# Designing a minibinder for 6,7-dimethyl-8-ribityllumazine synthase

The target is 6,7-dimethyl-8-ribityllumazine synthase from an unclassified Candidatus Pelagibacter.

Target sequence: MKKNCLIVISNFYQVISNNLLKGTIKILNDNKIKYDLRIVDGCFEIPQLVNILLKRKKYSFCVVLGCIIKGQTPHFSLLSKTVINEIMQISVKYSCPIGYGIISCINKKQAIIRSSGKKNKGAEATKAAISILKNI

Starting binder: DEADEAFEILVRQGRTAAFSPGQLARWERLRREFREAKAAGDSPALQARKDQIVDEMFDLHDEVLREAAQ

Predicted starting complex, target first:
């Protein structure tokens, strides 16, 4: 099977989302992996869209990207926990590795740092997903 | 210092942003004010001021990118 990636990204925080995406795309390009890109407004919508898209098309793996900032997003702790739990369940349901690049941050400083340079969580999540794929 | 690290990232990213003249004036003012706060010391009040400036720079850069995406 030809390797391909599904990227689902929340663009609620444009500067953070662009940074995370740049990190992911660099890793995919370095590994010569083609991708589909889908954008949602908020992180709460990511699991539902991933489930719909994985039902319709086979992907080698998926990467989810986004940012949740305390005090900027209602119910920060609940949203953060809900999204990760749903993504884990979807990964098992479709036997599809999902790189988790949604960062839960206490402030904008943290979000900027964790989406930039060697701390870029998008790049980290993508590498982790590729590593899982190599073991199956 | 996290505020210092975030500031330098924002400055670098802002070099390629498509600021309007008014947005650029705000951006340059925020950069100057951050450097002044950093040079003035490291009291809790100055740290809070640095954090506020980083928040404002983030919001302005995010606004510019949203406009470019429309």
């Amino acid at each position: 099977m030809k390797k391909n990636c599904l990227i689902v990204i929340s663009n609620f925080y444009q500067v953070i989302s662009n940074n995370l995406l740049k990190g992911t795309i660099k890793i995919l390009n370095d590994n010569k992996i083609k991708y589909d890109l889908r954008i949602v407004d908020g992180c709460f919508e990511i699991p539902q869209l991933v489930n719909i898209l994985l039902k319709r098309k086979k992907y080698s793996f998926c990467v989810v990207l986004g940012c949740i900032i305390k005090g900027q997003t209602p119910h920060f702790s609940l949203l953060s926990k809900t999204v990760i739990n749903e993504i884990m369940q979807i990964s098992v349901k479709y036997s599809c590795p999902i790189g988790y690049g949604i960062i839960s941050c206490i402030n904008k400083k943290q979000a900027i740092i964790r989406s930039s340079g060697k701390k870029n969580k998008g790049a980290e999540a993508t590498k982790a997903a590729i590593s899982i794929l190599k073991n199956i | 210092d996290e505020a210092d690290e975030a500031f330098e990232i924002l400055v670098r990213q802002g070099r390629t942003a498509a600021f309007s003249p008014g947005q650029l004036a705000r951006w340059e003012r925020l950069r100057r004010e951050f450097r002044e706060a950093k040079a003035a010391g490291d009291s809790p009040a100055l740290q809070a001021r640095k954090d506020q400036i980083v928040d404002e720079m983030f919001d302005l850069h995010d606004e510019v990118l949203r406009e470019a995406a429309q």

Every structure and every effect on binding described here comes from computation, not from experiment.

## Helices 1 and 2 of the binder

Which better describes the E2A design: a stronger binder than the starting sequence, our first reference, or a weaker one?

Prediction: A much weaker one. The binder's Glu2, at the start of helix 1, lies against the target's Lys109 and Ile113. With alanine there, the binder can no longer be placed reliably on the target. Glutamate offers methylene groups to cover the isoleucine and a negative charge near the lysine, and alanine probably falls short by giving up both.

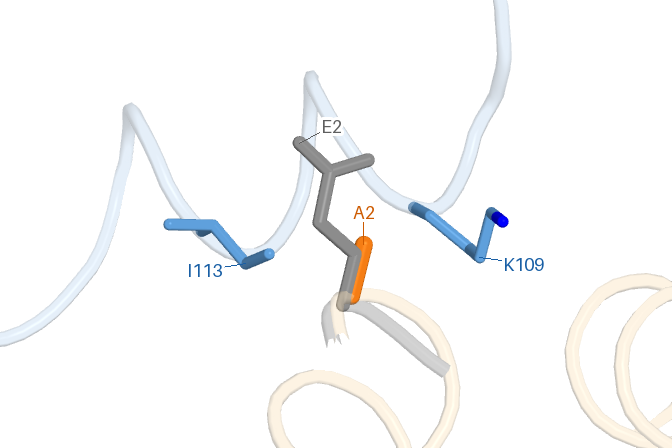
E2A laid onto the reference pose beside the target's Lys109 and Ile113, with the old side chain gray, the new one orange and target residues blue. Here and below, any dashes link polar atoms that lie close in one sampled model; only those that persist from model to model count as bonds in the text.

Gain, loss or no change from R31Q?

Prediction: A gain. Position 31 is in the binder's helix 2, and neither arginine nor glutamine there keeps a steady contact with the target. New contacts appear elsewhere: the binder's Ala6 reaches the target's Ile112, and its Asp62 rests against the target's Val15. Removing a positive charge may suit a lysine-rich site, but the contacts do not establish a cause. R31Q is carried forward in the new reference.

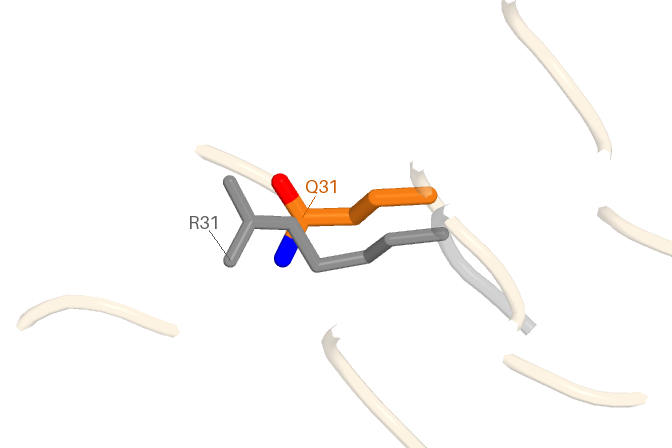
R31Q, with no target residue close enough to be drawn.

Say we engineer I9R into the binder. Gain, loss, or no real change in binding?

Prediction: A large loss. The binder's Ile9, in helix 1, sits against the target's Ile112, Ile113 and Ser116, whereas the arginine design has no dependable bound arrangement. Isoleucine against isoleucine is a good way to hide greasy surface from water. Arginine presumably brings a long, charged side chain to a spot that offers it little in return.

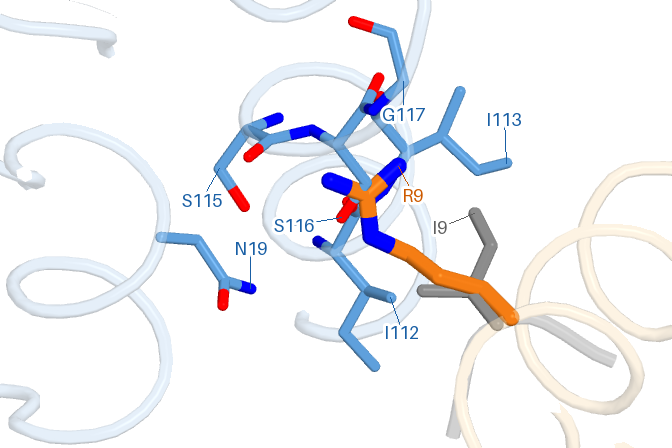
I9R laid onto the reference pose, with target residues including Ile112, Ile113 and Ser116.

Is the E5Q design expected to keep, gain or lose binding to the target?

Prediction: Likely to lose a great deal. The binder's Glu5, also in helix 1, touches the target's Ile113 and forms a salt bridge with its Lys119. With glutamine, the way the two proteins meet becomes uncertain. Glutamine has nearly the shape of glutamate but no charge, which suggests that the pairing with the lysine matters.

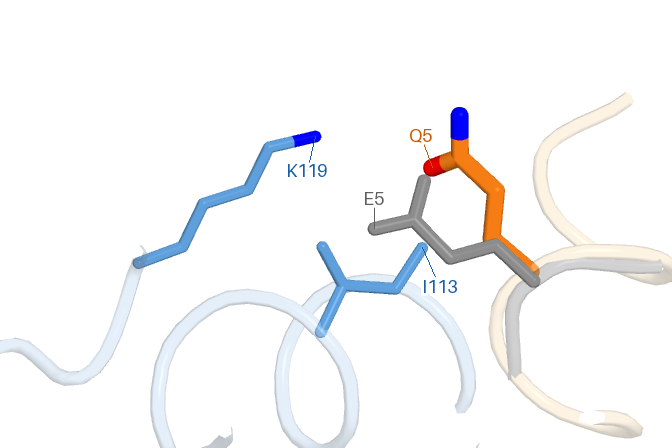
E5Q laid onto the reference pose near the target's Ile113 and Lys119.

Does A6L make a stronger binder than the reference, or a weaker one?

Prediction: A far weaker one. The methyl group of the binder's Ala6 fits against the target's Lys109 and Ile112, and the leucine design yields no convincing complex. More hydrophobic surface helps only where there is room for it. Helix 1 probably runs so close to the target here that leucine would push the two apart.

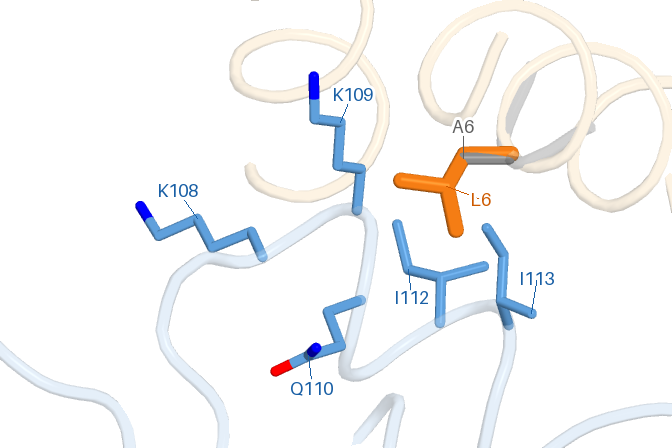
A6L laid onto the reference pose, with target residues including Lys109, Ile112 and Ile113.

## The end of helix 3 and the edge of helix 1

From L65V, do we get a gain, a loss or no change?

Prediction: A loss. The binder's Leu65, near the end of helix 3, contacts the target's Gln14 and Val15, and valine keeps the same partners. Farther away, the binder's Gln13 loses its hydrogen bond to the target's Asn19, and its Val54 leaves the target's Lys109. Valine branches at its beta carbon and is less comfortable in a helix, so it may subtly disturb how the binder sits. Leu65 stays.

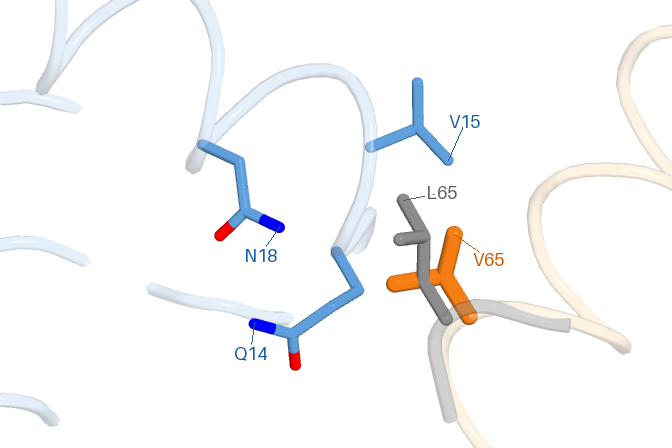
L65V beside the target's Gln14, Val15 and Asn18.

Suppose the binder carries D62N. Does binding rise, fall or hold?

Prediction: It falls sharply. The binder's Asp62, in helix 3, hydrogen-bonds to the backbone of the target's Gln14 and Val15 and also leans on Val15. The asparagine design cannot be positioned with any assurance. A carboxylate is well suited to accepting hydrogen bonds from consecutive backbone NH groups at the start of a helix. Asparagine removes the charge and turns an acceptor into a donor, which plausibly spoils that arrangement.

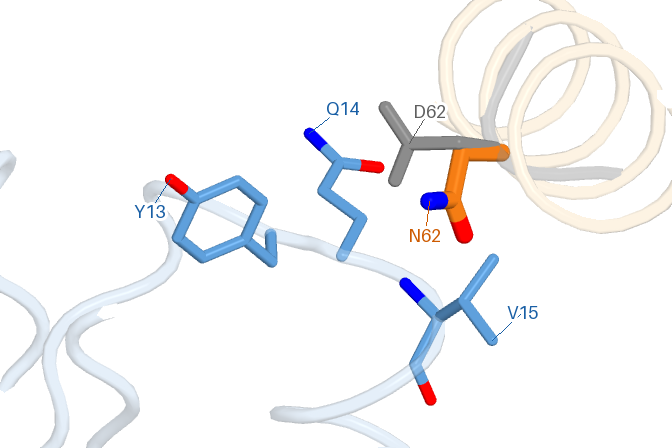
D62N laid onto the reference pose by the target's Tyr13, Gln14 and Val15.

Should we expect the E5N design to keep, gain or lose binding?

Prediction: Likely to lose heavily. Back in helix 1, asparagine replaces the glutamate that touches the target's Ile113 and pairs with its Lys119, and no reliable binding mode emerges. Asparagine is both neutral and shorter. Since glutamine keeps the length and also fares badly, the missing charge is the simplest explanation for both results.

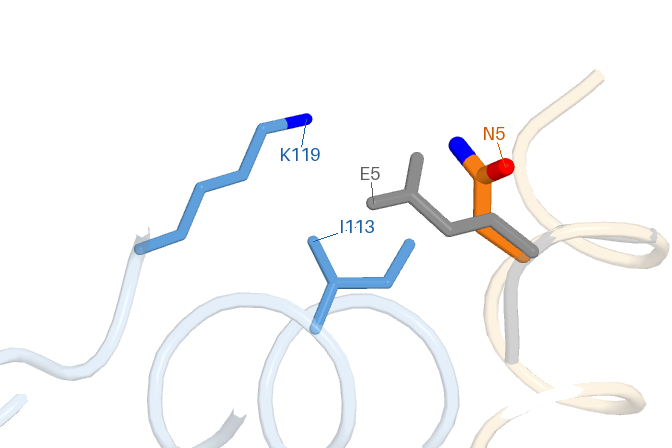
E5N laid onto the reference pose near the target's Ile113 and Lys119.

## Along helix 3

Which better describes the E63R design: stronger than the reference, or weaker?

Prediction: Stronger. The binder's position 63 neighbors Asp62 in helix 3, yet neither glutamate nor arginine there has a lasting contact with the target. The contacts therefore do not explain the result. Arginine might steady this acid-rich stretch of the binder, though that is conjecture. Because this substitution adds positive charge and R31Q removes it, net charge alone is unlikely to account for both. E63R joins R31Q in the reference.

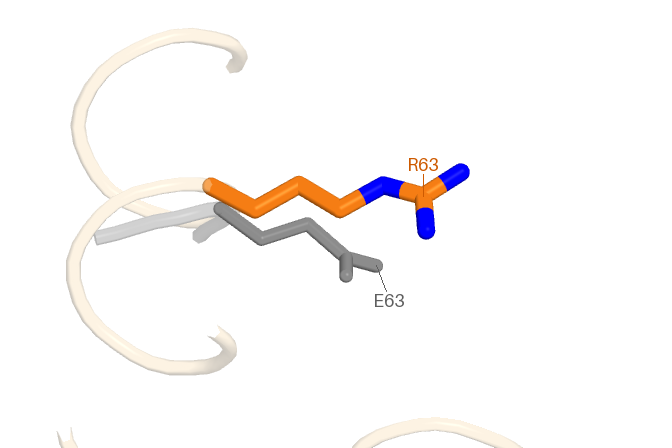
E63R, with no target residue near enough to be shown.

What does L65M bring: gain, loss or no change?

Prediction: Essentially no change. Methionine at the binder's position 65 keeps leucine's contacts with the target's Gln14 and Val15 and extends to its Asn18. The flexible chain seems easy to accommodate, but an added contact need not improve predicted binding. The reference keeps leucine.

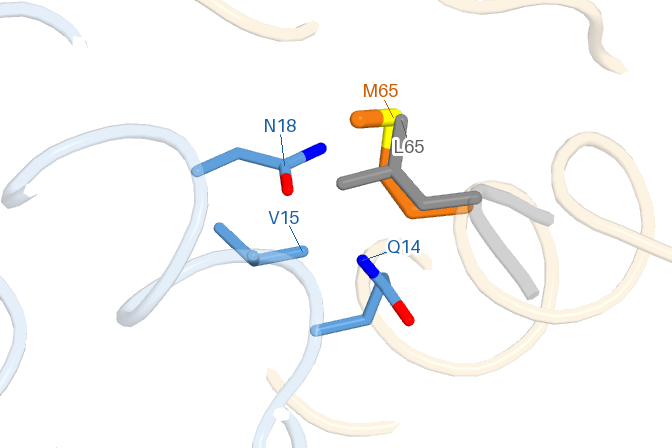
L65M beside the target's Gln14, Val15 and Asn18.

Say we put V54Q into the binder. Gain, loss, or no real change?

Prediction: A loss. The binder's Val54, in helix 3, rests against the target's Lys109, while glutamine only grazes it. The binder's Arg66 also loses its contact with the target's Gln14. Lysine has a sizable hydrocarbon stem beneath its charge, and a compact nonpolar side chain probably covers that stem better than a flexible polar one. Val54 stays.

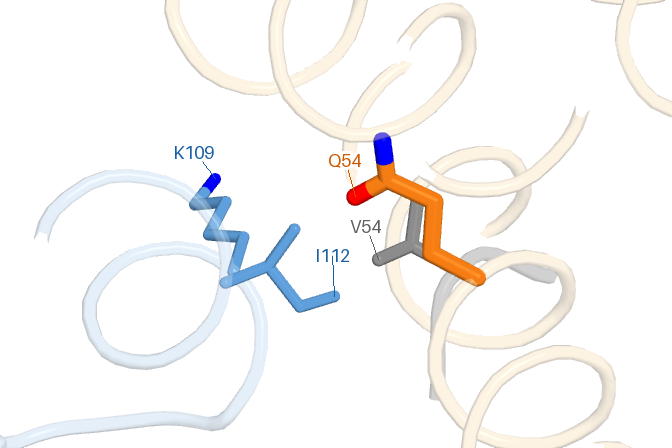
V54Q near the target's Lys109 and Ile112.

Is the H61L design likely to keep, gain or lose binding?

Prediction: Likely to gain. Both histidine and leucine at the binder's position 61 contact the target's Val15, but leucine offers a wholly nonpolar partner and favors a helix. The surroundings change as well. The binder's Gln13 gains a hydrogen bond to the backbone of the target's Val15, its Phe58 reaches that same valine, and its Asp62 meets the target's Tyr13. Leucine appears to let the binder close more snugly around Val15. H61L enters the reference alongside R31Q and E63R.

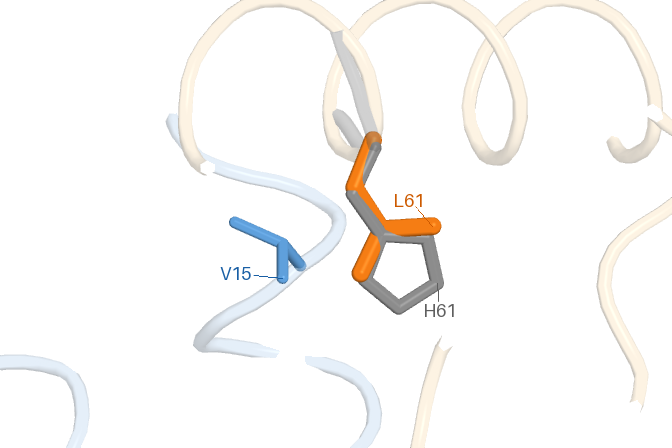
H61L next to the target's Val15.

Is the D62H design a stronger binder than this reference, or a weaker one?

Prediction: A much weaker one. The binder's Asp62 now lies against the target's Tyr13 and Val15 while still bonding to the backbone of Gln14 and Val15. Histidine leaves the complex without a trustworthy structure. Its ring can form hydrogen bonds, but it is bulkier and lacks a negative charge, so it probably cannot reproduce the carboxylate's hold.

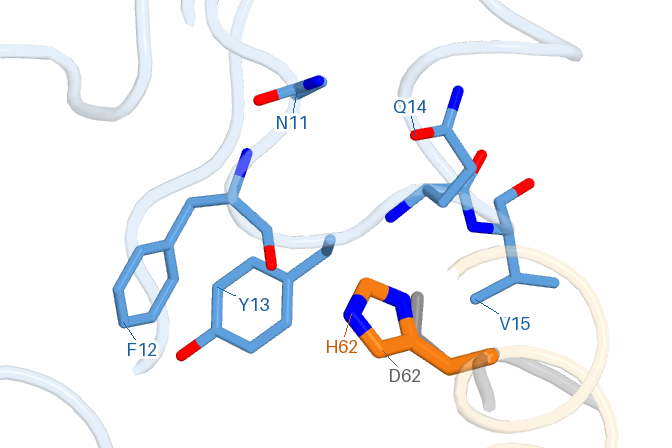
D62H laid onto the reference pose along the target's Asn11 to Val15.

Gain, loss or no change when the substitution is L65A?

Prediction: No real change. Even alanine at the binder's position 65 still touches the target's Gln14 and Val15. Elsewhere, the binder's Ala6 shifts from the target's Ile112 to Ile113, and its Gln13 trades the hydrogen bond to the target's Val15 backbone for one to Ser116. The binder's Asp51 also stops resting against the target's Lys109.

Size is thus a poor explanation for the valine result. Leucine, methionine and alanine all favor helices and perform alike, so valine's branching is the likelier problem. The reference is unchanged.

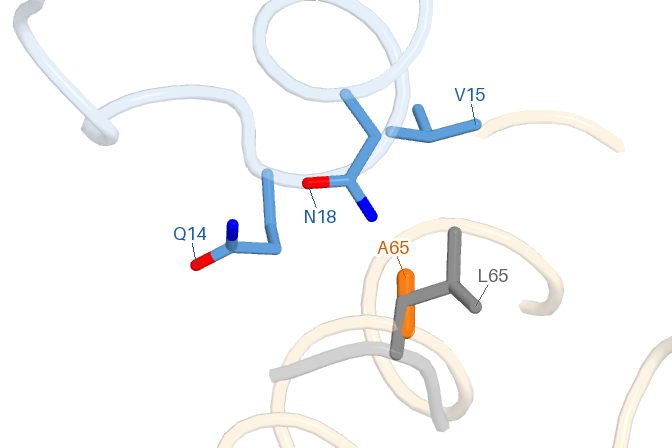
L65A beside the target's Gln14, Val15 and Asn18.

Suppose we introduce F58W. Is binding better, worse or much the same?

Prediction: Worse. The binder's Phe58, in the middle of helix 3, nestles among the target's Tyr13, Val15, Ile16, Lys108 and Ile112. Tryptophan adds the target's Ile69 and Ala111 but gives up Val15, and the binder's Arg66 loses its contact with the target's Gln14. The larger ring may reach farther at the cost of shifting helix 3 from its preferred position. Phenylalanine is retained.

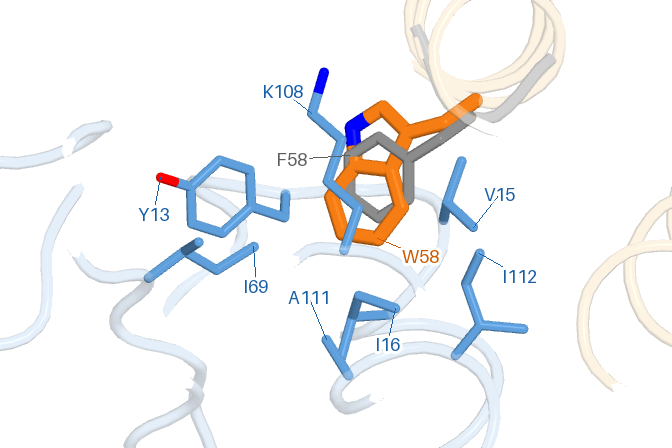
F58W among the target's Tyr13, Val15, Ile16, Ile69, Lys108, Ala111 and Ile112.

Would the D62Y design be expected to keep, gain or lose binding?

Prediction: Likely to lose a great deal. Tyrosine replaces the binder aspartate that bonds to the backbone of the target's Gln14 and Val15, and no credible docked arrangement results. A large aromatic ring is a poor stand-in for a short carboxylate. Asparagine, histidine and tyrosine differ widely in size, so the loss of that charged acceptor is their most plausible shared defect.

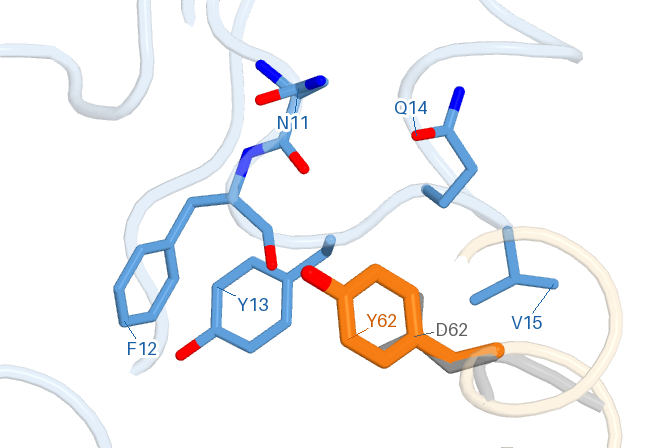
D62Y laid onto the reference pose along the target's Asn11 to Val15.

## What the predictions favor on this target

The best design is R31Q+H61L+E63R. It is predicted to bind far better than the starting sequence, and its interface is modelled with confidence.

Best design: DEADEAFEILVRQGRTAAFSPGQLARWERLQREFREAKAAGDSPALQARKDQIVDEMFDLLDRVLREAAQ

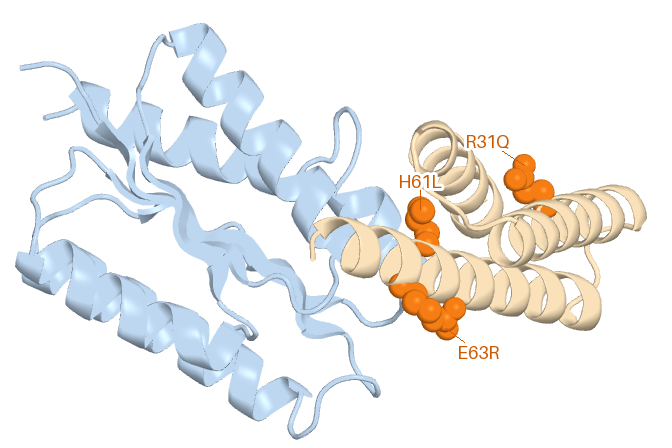
The whole complex, with the target pale blue, the binder pale orange and the side chains of R31Q+H61L+E63R as orange spheres.

The predictions favor a binder that covers the target's surface around Ile112 and Ile113 with helix 1, and its Tyr13 to Ile16 segment with helix 3. Shape seems to matter in this core. The preferred binder residues are a small alanine at 6, a nonpolar isoleucine at 9, phenylalanine rather than tryptophan at 58, and valine at 54 against the target's Lys109. Leucine at 61, facing the target's Val15, is the only retained substitution that touches the target.

They also favor precisely placed acids on the binder: Asp62 at the backbone of the target's Gln14 and Val15, Glu5 by its Lys119, and Glu2 by its Lys109. The binder's Asp51 and Asp59 form modelled salt bridges with the target's Lys109 and Lys108, respectively, although their importance is untested. Binder position 65 accepts helix-friendly side chains of varied size, while Gln31 and Arg63 help for reasons the contacts leave open.

The substitutions to avoid, by these predictions, are those that neutralize the acids at binder positions 2, 5 or 62, add bulk at 6 or 58, put a charged or polar side chain at 9 or 54, or place valine at 65.